# Fitting an antibody to an arginine-rich site on a plasmid stabilization protein

A surface that mixes arginines with exposed leucines sets a binder two chemical tasks. It must accommodate positive charges that give up water reluctantly, and it must cover the nonpolar side chains between them. The site studied here posed that problem. It lay on a plasmid stabilization protein from Stenotrophomonas, possibly a single domain of it, and the binder was an antibody Fv.

Target sequence: MAWGRQAIEDRARQLVSAFERAVTLPDPHLFAAALARDNAIESEGDALDGAALYRLDAIKGTFLYATRDGRYLIAYQRTGNDVHIDRVLPTRRHSDGI

Starting Fv: VH: DVQLQESGPGLVKPSQSLSLTCSVTGYSITGDAAWNWIRQFPGNKLEWMGYINLYGVVFYNPSLKNRVSITRDTSKNQFFLKLNSVTAEDTARYYCTREYDGLDYWGQGTLVTVSA VL: DIVMTQSQKFMSTSVGDRVSITCKASQNVEYEVAWYQQKPGQSPKLLIYSANKRYTGVPDRFTGSGSGTDFTLTINNMKSEDLADYFCQQYHGIPVTFGAGTKLELK

Predicted structure:
């Protein structure tokens, strides 16, 4: 299991955006919610080693897993038992998102 | 500039399938947006049926119990709704919509009546 | 499913009034609420997204507020063209859900 640089940056960008929203609205609970979602993303991504339960599409050897909350797609590649997570993409556009 | 237009049969018999097309002009369905199907029942209740995103990934309303299918044809800039095993309770006005900042463009809606 | 409750189905109002339409979510939806206006024979039109952001071309008299579970659409200086149905929508969870609507009527 390996989280690629782009996937780490995707997760970081979402947290920075949530922090900025929490300050700007303001609503300090927004950042705590974003941290909880990031913990879930990490947990669901880490579980991809054990199961390919939620394959949506394969594009050139890249698989998409939709998170349980329906908010994100985890893009990953599988080589044998090895999983490499390439991206964490939103399922729909957010004005404050990616 | 962006326009959506629903098309398909207005009358469907019970137990058959409802099939609708949304034709999109002025924006690519592979652009940074999601593409939704919404229906409005007599009495004005709105129900989200599902969407297809820019990557072609679909999400459905669980209440439709796998009767719904949303697909697209990127070469024609169209996306489609199929609803199987219809009953009179599926009689509604069906809208296709773009989701960008909210559901910002709606088609005119097409009335689909399910009747023997 | 997240239930969006608009407690008033009808509201009587007059031109020039300040009108507030409320929407309550059955669980925390953060800021992920939109408001739509629908006139007879027309498709819904987006007014507000992200709880408080006006969509392009929407007059300044429309404002959205709230976060979490309690949301309000306010119309300042009500005009006759504002007589319509108003729907709130959450897009925090799947399925996406709408309120049952609030109809503004003249007194």
């Amino acid at each position: 299991m390996a989280w690629g640089r782009q996937a780490i940056e995707d997760r970081a960008r979402q947290l920075v955006s949530a922090f900025e929203r929490a300050v700007t609205l303001p609503d300090p609970h927004l950042f705590a919610a974003a941290l909880a979602r990031d913990n879930a993303i990490e947990s669901e991504g880490d579980a991809l080693d054990g199961a390919a339960l939620y394959r949506l599409d394969a594009i050139k050897g890249t698989f998409l897993y939709a998170t349980r909350d329906g908010r994100y797609l985890i893009a990953y590649q599988r080589t044998g038992n090895d999983v490499h997570i390439d991206r964490v993409l939103p399922t729909r556009r957010h004005s404050d998102g990616i | 500039d962006v326009q959506l237009q629903e098309s398909g049969p207005g009358l469907v018999k019970p137990s058959q399938s409802l099939s609708l097309t949304c034709s999109v002009t002025g924006y690519s369905i592979t652009g940074d947006a999601a593409w939704n199907w919404i229906r409005q029942f007599p009495g004005n209740k709105l129900e989200w049926m599902g969407y297809i995103n820019l990557y072609g990934v679909v999400f459905y309303n669980p209440s439709l119990k796998n009767r719904v299918s949303i697909t697209r044809d990127t070469s024609k800039n169209q996306f489609f709704l199929k609803l199987n095993s219809v009953t009179a309770e599926d009689t509604a006005r069906y809208y296709c919509t773009r989701e960008y900042d909210g559901l910002d463009y709606w088609g005119q809606g097409t009335l689909v009546t399910v009747s023997a | 499913d997240i239930v969006m409750t608009q407690s008033q189905k009808f509201m009587s109002t007059s031109v020039g009034d300040r009108v507030s339409i409320t929407c309550k979510a059955s669980q925390n939806v953060e800021y992920e609420v939109a408001w739509y206006q629908q006139k007879p024979g027309q498709s819904p039109k987006l007014l507000i997204y992200s709880a408080n952001k006006r969509y392009t071309g929407v007059p300044d008299r429309f404002t959205g507020s709230g976060s979490g579970t309690d949301f309000t659409l306010t119309i300042n200086n009500m005009k006759s063209e504002d007589l319509a149905d108003y729907f709130c929508q959450q897009y925090h969870g799947i399925p996406v859900t709408f309120g049952a609507g609030t109809k503004l009527e003249l007194k």

All structures and outcomes below were computed, and none was confirmed by experiment.

Binder residues carry the prefix H: (heavy chain) or L: (light chain) and are numbered sequentially along each chain, while unprefixed residues belong to the target. Each mutant was made from, and compared with, the best design up to that point, called the parent sequence.

## 1. H:Asp32 to Glu

H:Asp32, in CDR-H1, lay against Arg93 and formed a salt bridge with it. Lengthening it to Glu was predicted to be tolerated, with no real gain, and the parent sequence was kept.

The glutamate still touched Arg93 but lost the salt bridge, while the L:Tyr91 backbone gained a hydrogen bond to Arg92. The two changes may have offset each other.

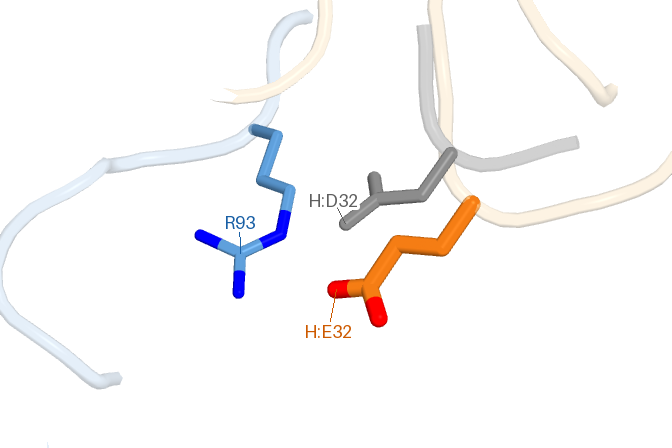
H:Asp32 to Glu beside Arg93, with the old side chain in gray, the new one in orange and the target in blue. The close-ups each come from a single predicted structure, whose polar contacts are dashed; a bond that most other predictions lack is treated as absent in the text.

## 2. L:Tyr49 to Arg and L:Val96 to Asp

The framework residue L:Tyr49 had no lasting contact with the target, and L:Val96, in CDR-L3, only grazed Arg92. With Arg and Asp in their places, the mutant outperformed the parent sequence in silico, and both edits were carried forward.

L:Asp96 formed a salt bridge with Arg92, whereas L:Arg49 remained out of steady contact. L:Tyr91 settled against His94, and H:Asp101 lost its bridge to Arg93. The new charge pair was the likelier source of the gain, although this mutant alone could not separate the edits.

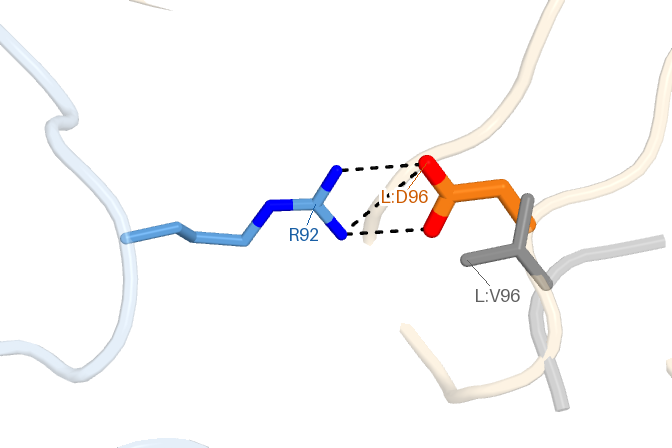
L:Val96 to Asp, shown with Arg92.

## 3. L:Tyr31 to Trp

In CDR-L1, L:Tyr31 rested on Arg21, Leu25, Leu30 and the target's Asp96, to which it also hydrogen-bonded. The predicted effect of Trp was neutral, so the tyrosine stayed.

The indole kept the first three contacts and reached His94, but let go of the target's Asp96. Elsewhere, H:Asp101 met His94, while H:Phe59 left Ala66 and other light-chain contacts lapsed. The larger ring seemed to redistribute contacts without improving the fit.

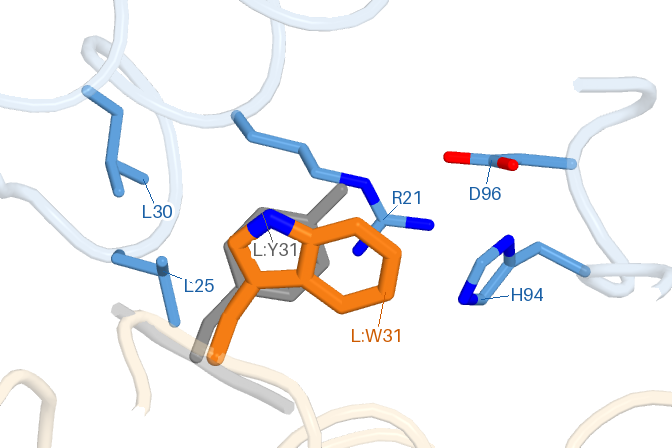
L:Tyr31 to Trp among target residues Arg21, Leu25, Leu30, His94 and Asp96.

## 4. H:Asn36 to Glu

H:Asn36, in CDR-H1, barely reached Arg92. Replacing it with Glu was expected to enhance affinity, and this mutant became the parent sequence.

H:Glu36 formed a salt bridge with Arg92 as H:Glu99 lost its own, and L:Glu32 gained a hydrogen bond to His94. Because one bridge replaced another, the benefit may have come from better placement of the carboxylate. A guanidinium group can engage acids on more than one side, and Arg92 now had a partner from each chain.

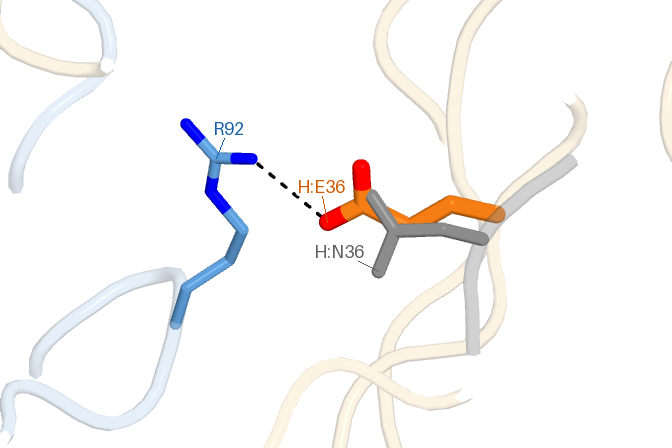
H:Asn36 to Glu, shown with Arg92.

## 5. H:Glu99 to Leu

H:Glu99, in CDR-H3, still lay against Arg92, though without a salt bridge. The edit to Leu was predicted to be severely damaging and was discarded.

Leucine also touched Arg92, but H:Asp101 lost its hold on Ser95 and H:Phe59 came off Ala66. An acid can offset a nearby positive charge without pairing with it directly. The glutamate may have done so here, or helped to shape its loop, in a way that a hydrocarbon could not.

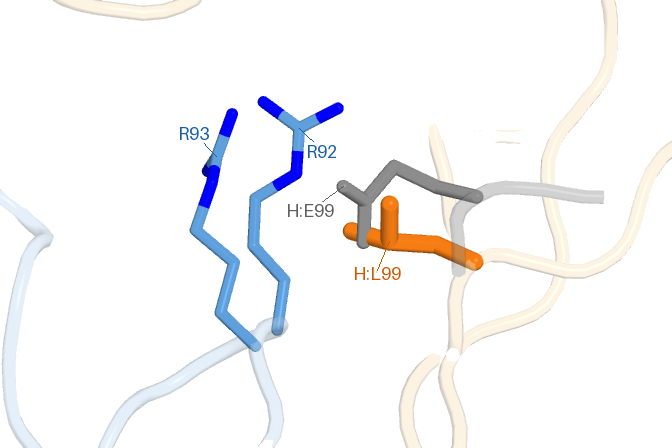
H:Glu99 to Leu near Arg92 and Arg93.

## 6. L:Asp96 to Pro

L:Asp96 supplied the light chain's salt bridge to Arg92. With Pro in its place, the mutant underperformed by a wide margin in silico, and the aspartate was retained.

Proline only brushed Arg92. H:Ala34 also lost touch with that arginine, and L:Glu32 with His94. New contacts elsewhere, including a bridge from H:Asp101 to Arg93, did not compensate. Loss of the charge pair was the simplest explanation, though proline may also have constrained the loop.

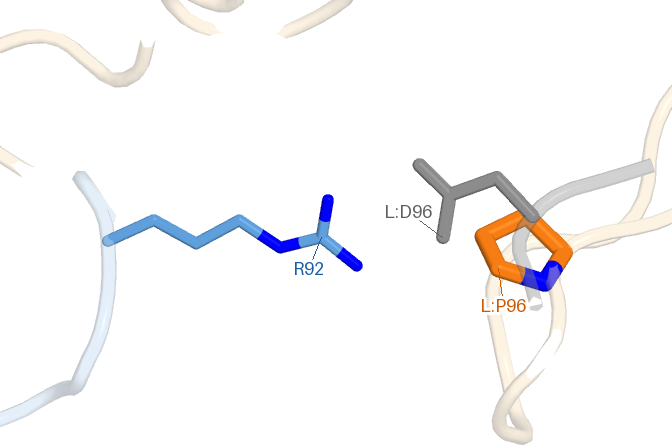
L:Asp96 to Pro, shown with Arg92.

## 7. H:Ala34 to Trp and L:Arg49 to Pro

H:Ala34, in CDR-H1, sat against Arg92, while L:Arg49 had no stable target partner. The predicted effect of changing them to Trp and Pro was strongly negative, and neither edit was kept.

The Fv shifted on the target, with H:Trp34 meeting Pro90 and His94 and L:Pro49 grazing Arg93. H:Glu99 paired with Arg93, but the bridges from H:Asp32 to Arg93 and from H:Glu36 to Arg92 broke. The indole may have been too bulky, or proline may have distorted the framework.

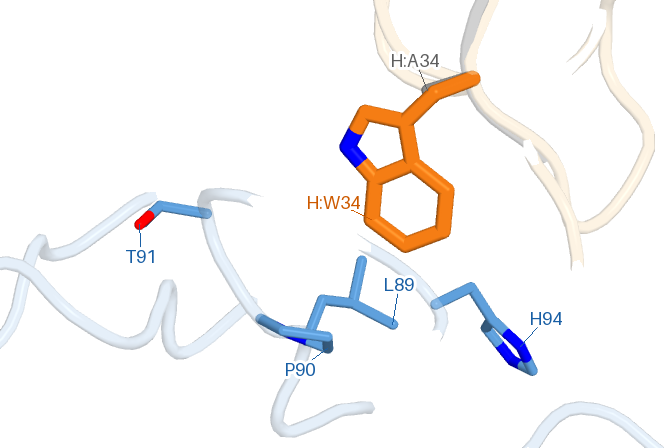
H:Ala34 to Trp with Leu89, Pro90, Thr91 and His94, the old binder laid onto the new pose.

## 8. L:Asp96 to Gly

This edit removed the side chain through which L:Asp96 paired with Arg92. It was expected to reduce affinity sharply, and the parent sequence stood.

Glycine made no persistent contact, H:Ala34 again left Arg92, and L:Tyr91 left His94. Since flexible glycine fared as poorly as rigid proline, the missing carboxylate looked like the common cause.

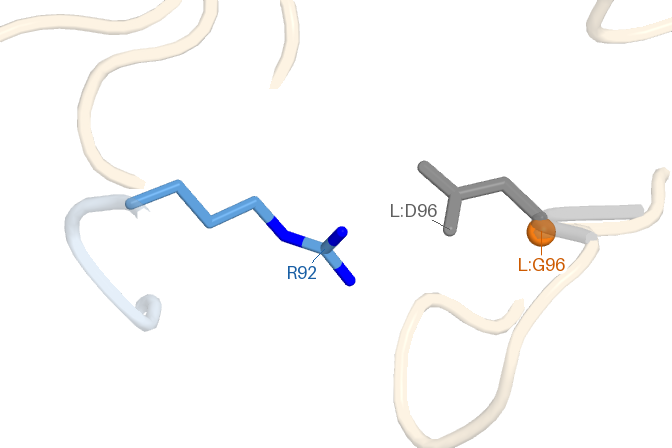
L:Asp96 to Gly, shown with Arg92.

## 9. L:Ser50 to Val

L:Ser50, in CDR-L2, made only glancing contact with Ser95. Valine made no appreciable difference in silico and was not adopted.

It found a nonpolar partner in Ile98, and L:Tyr31 gained contacts with Leu25 and Asp27. Meanwhile, H:Asp101 traded Ser95 for a bridge to Arg93, and L:Glu30 came away from Leu30. Gains and losses apparently balanced.

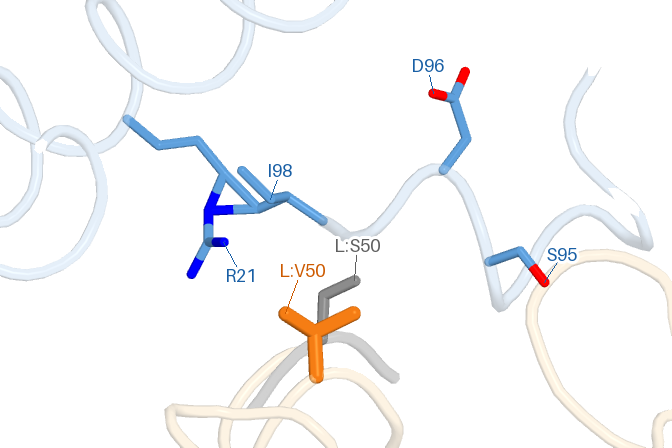
L:Ser50 to Val near target residues Arg21, Ser95, Asp96 and Ile98.

## 10. H:Glu99 to Ile and L:Arg49 to Gly

H:Glu99 flanked Arg92, and L:Arg49 lacked any regular contact with the target. The mutant carrying Ile and Gly underperformed in silico, so both edits were dropped.

H:Ile99 lay against Arg93 instead of Arg92, and L:Gly49 found no partner. H:Tyr55 and H:Val57 both lost Leu73, and H:Ala34 lost Arg92. The result agreed with a preference for an acid at H:99, although the glycine may have contributed.

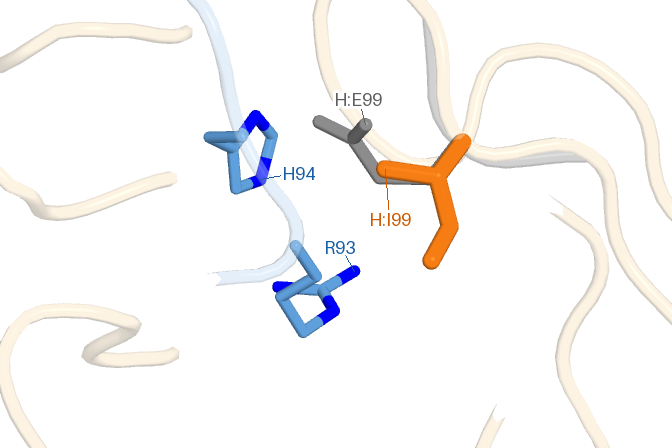
H:Glu99 to Ile with Arg93 and His94, the old binder laid onto the new pose.

## 11. L:Ala51 to Leu

L:Ala51, in CDR-L2, had no consistent contact with the target. Leucine was predicted to be advantageous here, and the edit joined the parent sequence.

The longer side chain reached Leu25, on a target helix. Shielding two leucines from water plausibly outweighed what was lost, namely the hydrogen bond from L:Ser67 to Asp27 and the packing of L:Glu32 against His94.

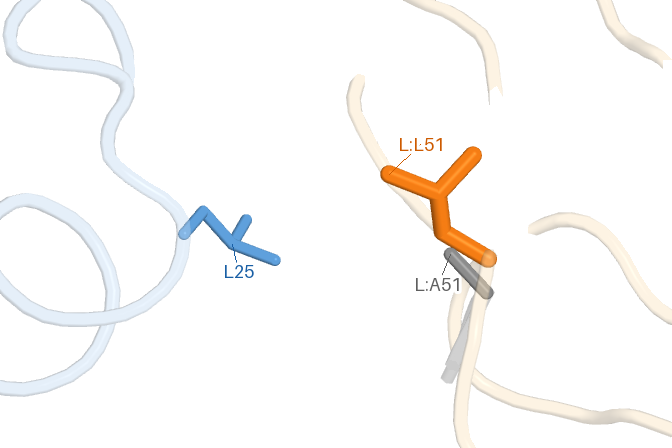
L:Ala51 to Leu, shown with Leu25.

## 12. H:Tyr51 to Arg

H:Tyr51, in CDR-H2, hydrogen-bonded to Thr91 and lay alongside Arg92. The predicted effect of Arg was negative, and the tyrosine remained.

H:Arg51 still touched Arg92, but it brought two positive charges together and lacked the bond to Thr91. Arg92 gained contacts with L:Tyr91 while losing H:Ala34 and its bridge to H:Glu36. Repulsion probably disturbed the arginine's seating.

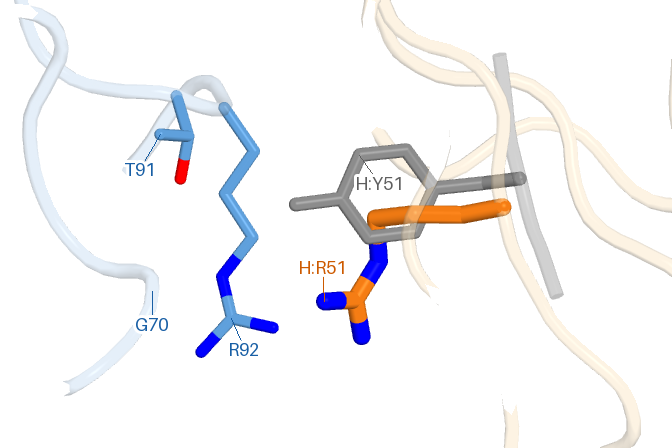
H:Tyr51 to Arg near Gly70, Thr91 and Arg92.

## 13. L:Asp96 to Arg

Here the charge of L:Asp96, a salt-bridge partner of Arg92, was reversed. The edit was predicted to be highly damaging and was not carried forward.

L:Arg96 sat close to the like charge of Arg92, which lost H:Ala34, H:Glu36 and H:Tyr51 and paired with H:Glu99 and L:Glu32 instead. These substitute bridges did not rescue the mutant, suggesting that the arrangement of the acids mattered as well as their presence.

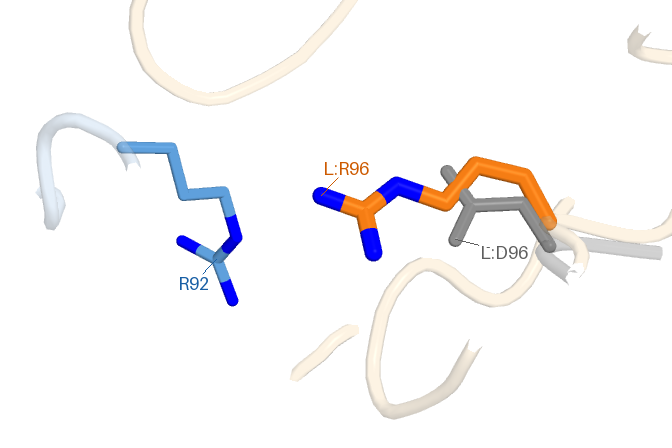
L:Asp96 to Arg, shown with Arg92.

## 14. H:Phe59 to Val and H:Tyr100 to Lys

H:Phe59, in CDR-H2, covered Ala66 and Thr91, while H:Tyr100, in CDR-H3, leaned on Arg93. Changing them to Val and Lys was expected to reduce affinity, and the parent sequence was kept.

H:Val59 no longer held the target, and H:Lys100 only skimmed Arg93 and His94. H:Glu99 and L:Tyr91 picked up contacts with His94. Either the loss of a ring or the added positive charge could have explained the decline.

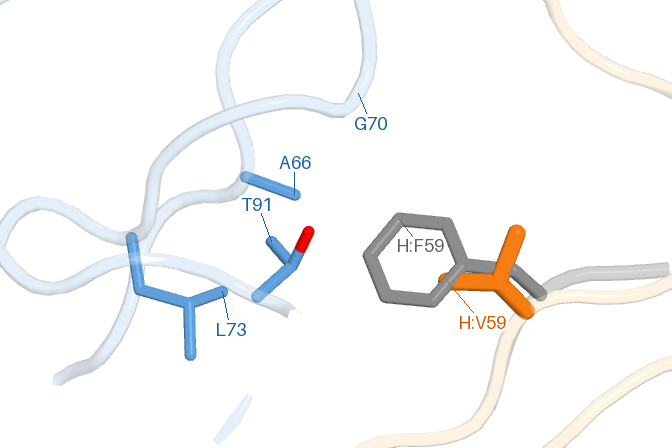
H:Phe59 to Val near Ala66, Gly70, Leu73 and Thr91.

## 15. H:Phe59 to Ala and L:Tyr31 to Leu

H:Phe59 lay over Ala66 and Thr91, and L:Tyr31 over Arg21 and Leu30. With Ala and Leu at these positions, the mutant underperformed in silico and was set aside.

H:Ala59 fell short of the target, whereas L:Leu31 kept both of the tyrosine's partners and added Leu25. Suspicion therefore fell on the missing phenyl ring, although H:Phe59 had not been edited alone.

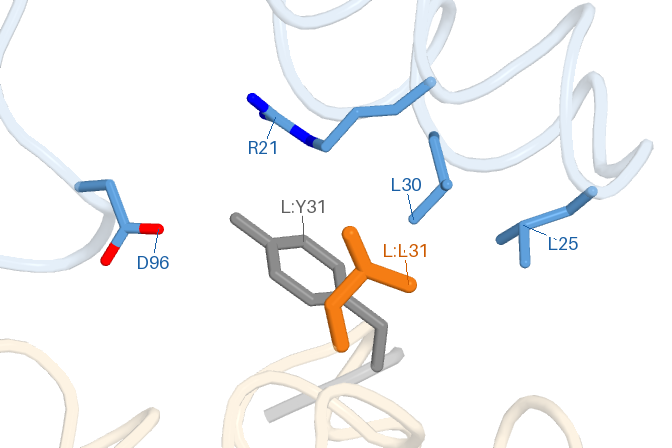
L:Tyr31 to Leu among target residues Arg21, Leu25, Leu30 and Asp96.

## 16. L:Asp96 to Val

This edit returned L:Asp96, still paired with Arg92, to the valine of the starting Fv. Its predicted effect was strongly negative, so the aspartate stayed.

Valine made no lasting contact, and H:Ala34 once more lost Arg92. Because L:Arg49 was still present, this mutant isolated the value of the aspartate in the current background and supported its role in the gain seen in mutant 2.

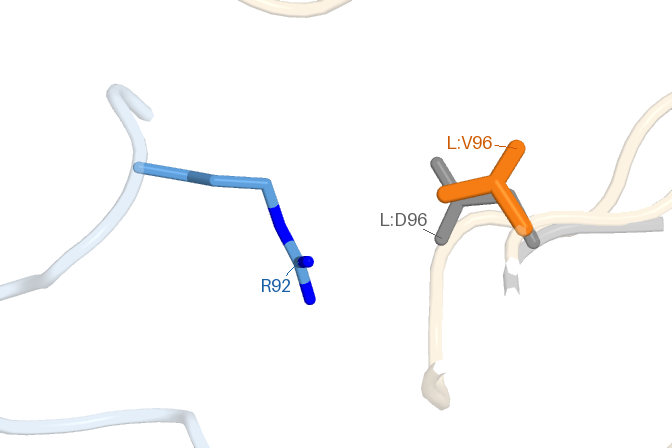
L:Asp96 to Val, shown with Arg92.

## 17. H:Tyr100 to Asn and L:Glu30 to Arg

H:Tyr100 rested on Arg93, and L:Glu30, in CDR-L1, touched Leu30 and formed a salt bridge with Arg37. Substituting Asn and Arg was expected to reduce affinity greatly, and neither edit was retained.

H:Asn100 hydrogen-bonded to Arg93 in place of the ring's packing. L:Arg30 kept Leu30 but could not pair with Arg37. Reversing a charge near an arginine was a plausible cause, though the loss of the tyrosine may have shared the blame.

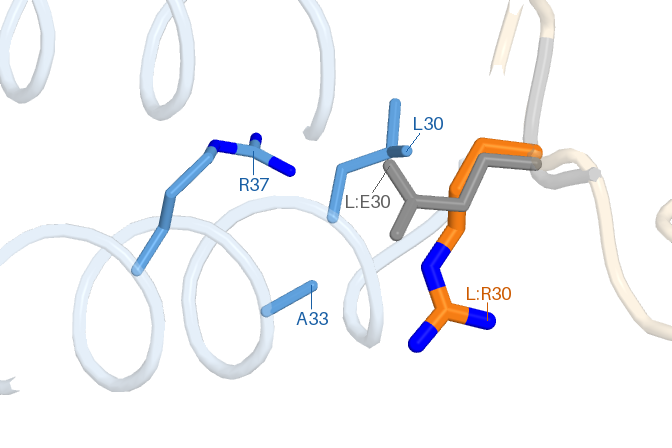
L:Glu30 to Arg near Leu30, Ala33 and Arg37.

## What this target wants from a binder

The best design was mutant 11, which carried H:Asn36 to Glu, L:Tyr49 to Arg, L:Ala51 to Leu and L:Val96 to Asp. It far outperformed the starting Fv in silico, although its interface was predicted with only moderate confidence.

Final Fv: VH: DVQLQESGPGLVKPSQSLSLTCSVTGYSITGDAAWEWIRQFPGNKLEWMGYINLYGVVFYNPSLKNRVSITRDTSKNQFFLKLNSVTAEDTARYYCTREYDGLDYWGQGTLVTVSA VL: DIVMTQSQKFMSTSVGDRVSITCKASQNVEYEVAWYQQKPGQSPKLLIRSLNKRYTGVPDRFTGSGSGTDFTLTINNMKSEDLADYFCQQYHGIPDTFGAGTKLELK

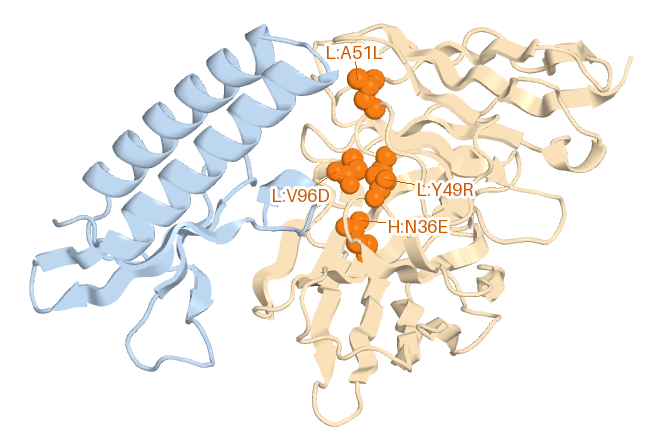
The final complex, with the target in pale blue, the binder in pale orange and the side chains that differ from the start as orange spheres.

Above all, the predictions favored acids around Arg92. L:Asp96 and H:Glu36 formed its salt bridges, with H:Glu99, H:Ala34 and H:Tyr51 lying against it, and every replacement tried for L:Asp96 was heavily penalized. Acids also met the outlying arginines, with H:Asp32 on Arg93, L:Glu30 on Arg37 and L:Glu32 on Arg71, although their individual value was less well established.

On the nonpolar surfaces, the predictions favored a leucine at L:51 to reach Leu25. They also leaned toward keeping the rings of H:Phe59 over Ala66 and Thr91 and of H:Tyr100 against Arg93, on the evidence of paired edits only. H:Tyr55 and H:Val57 covered Leu73 but were never varied. H:32, L:31 and L:50 each tolerated a larger side chain without benefit, and L:Arg49 had no demonstrated role.

The changes to avoid, by these predictions, were positive charge beside Arg92, removal of the acid at L:96 and a hydrocarbon at H:99. Bulk at H:34, proline at L:49 and charge reversal at L:30 were also suspect, though none was tested alone.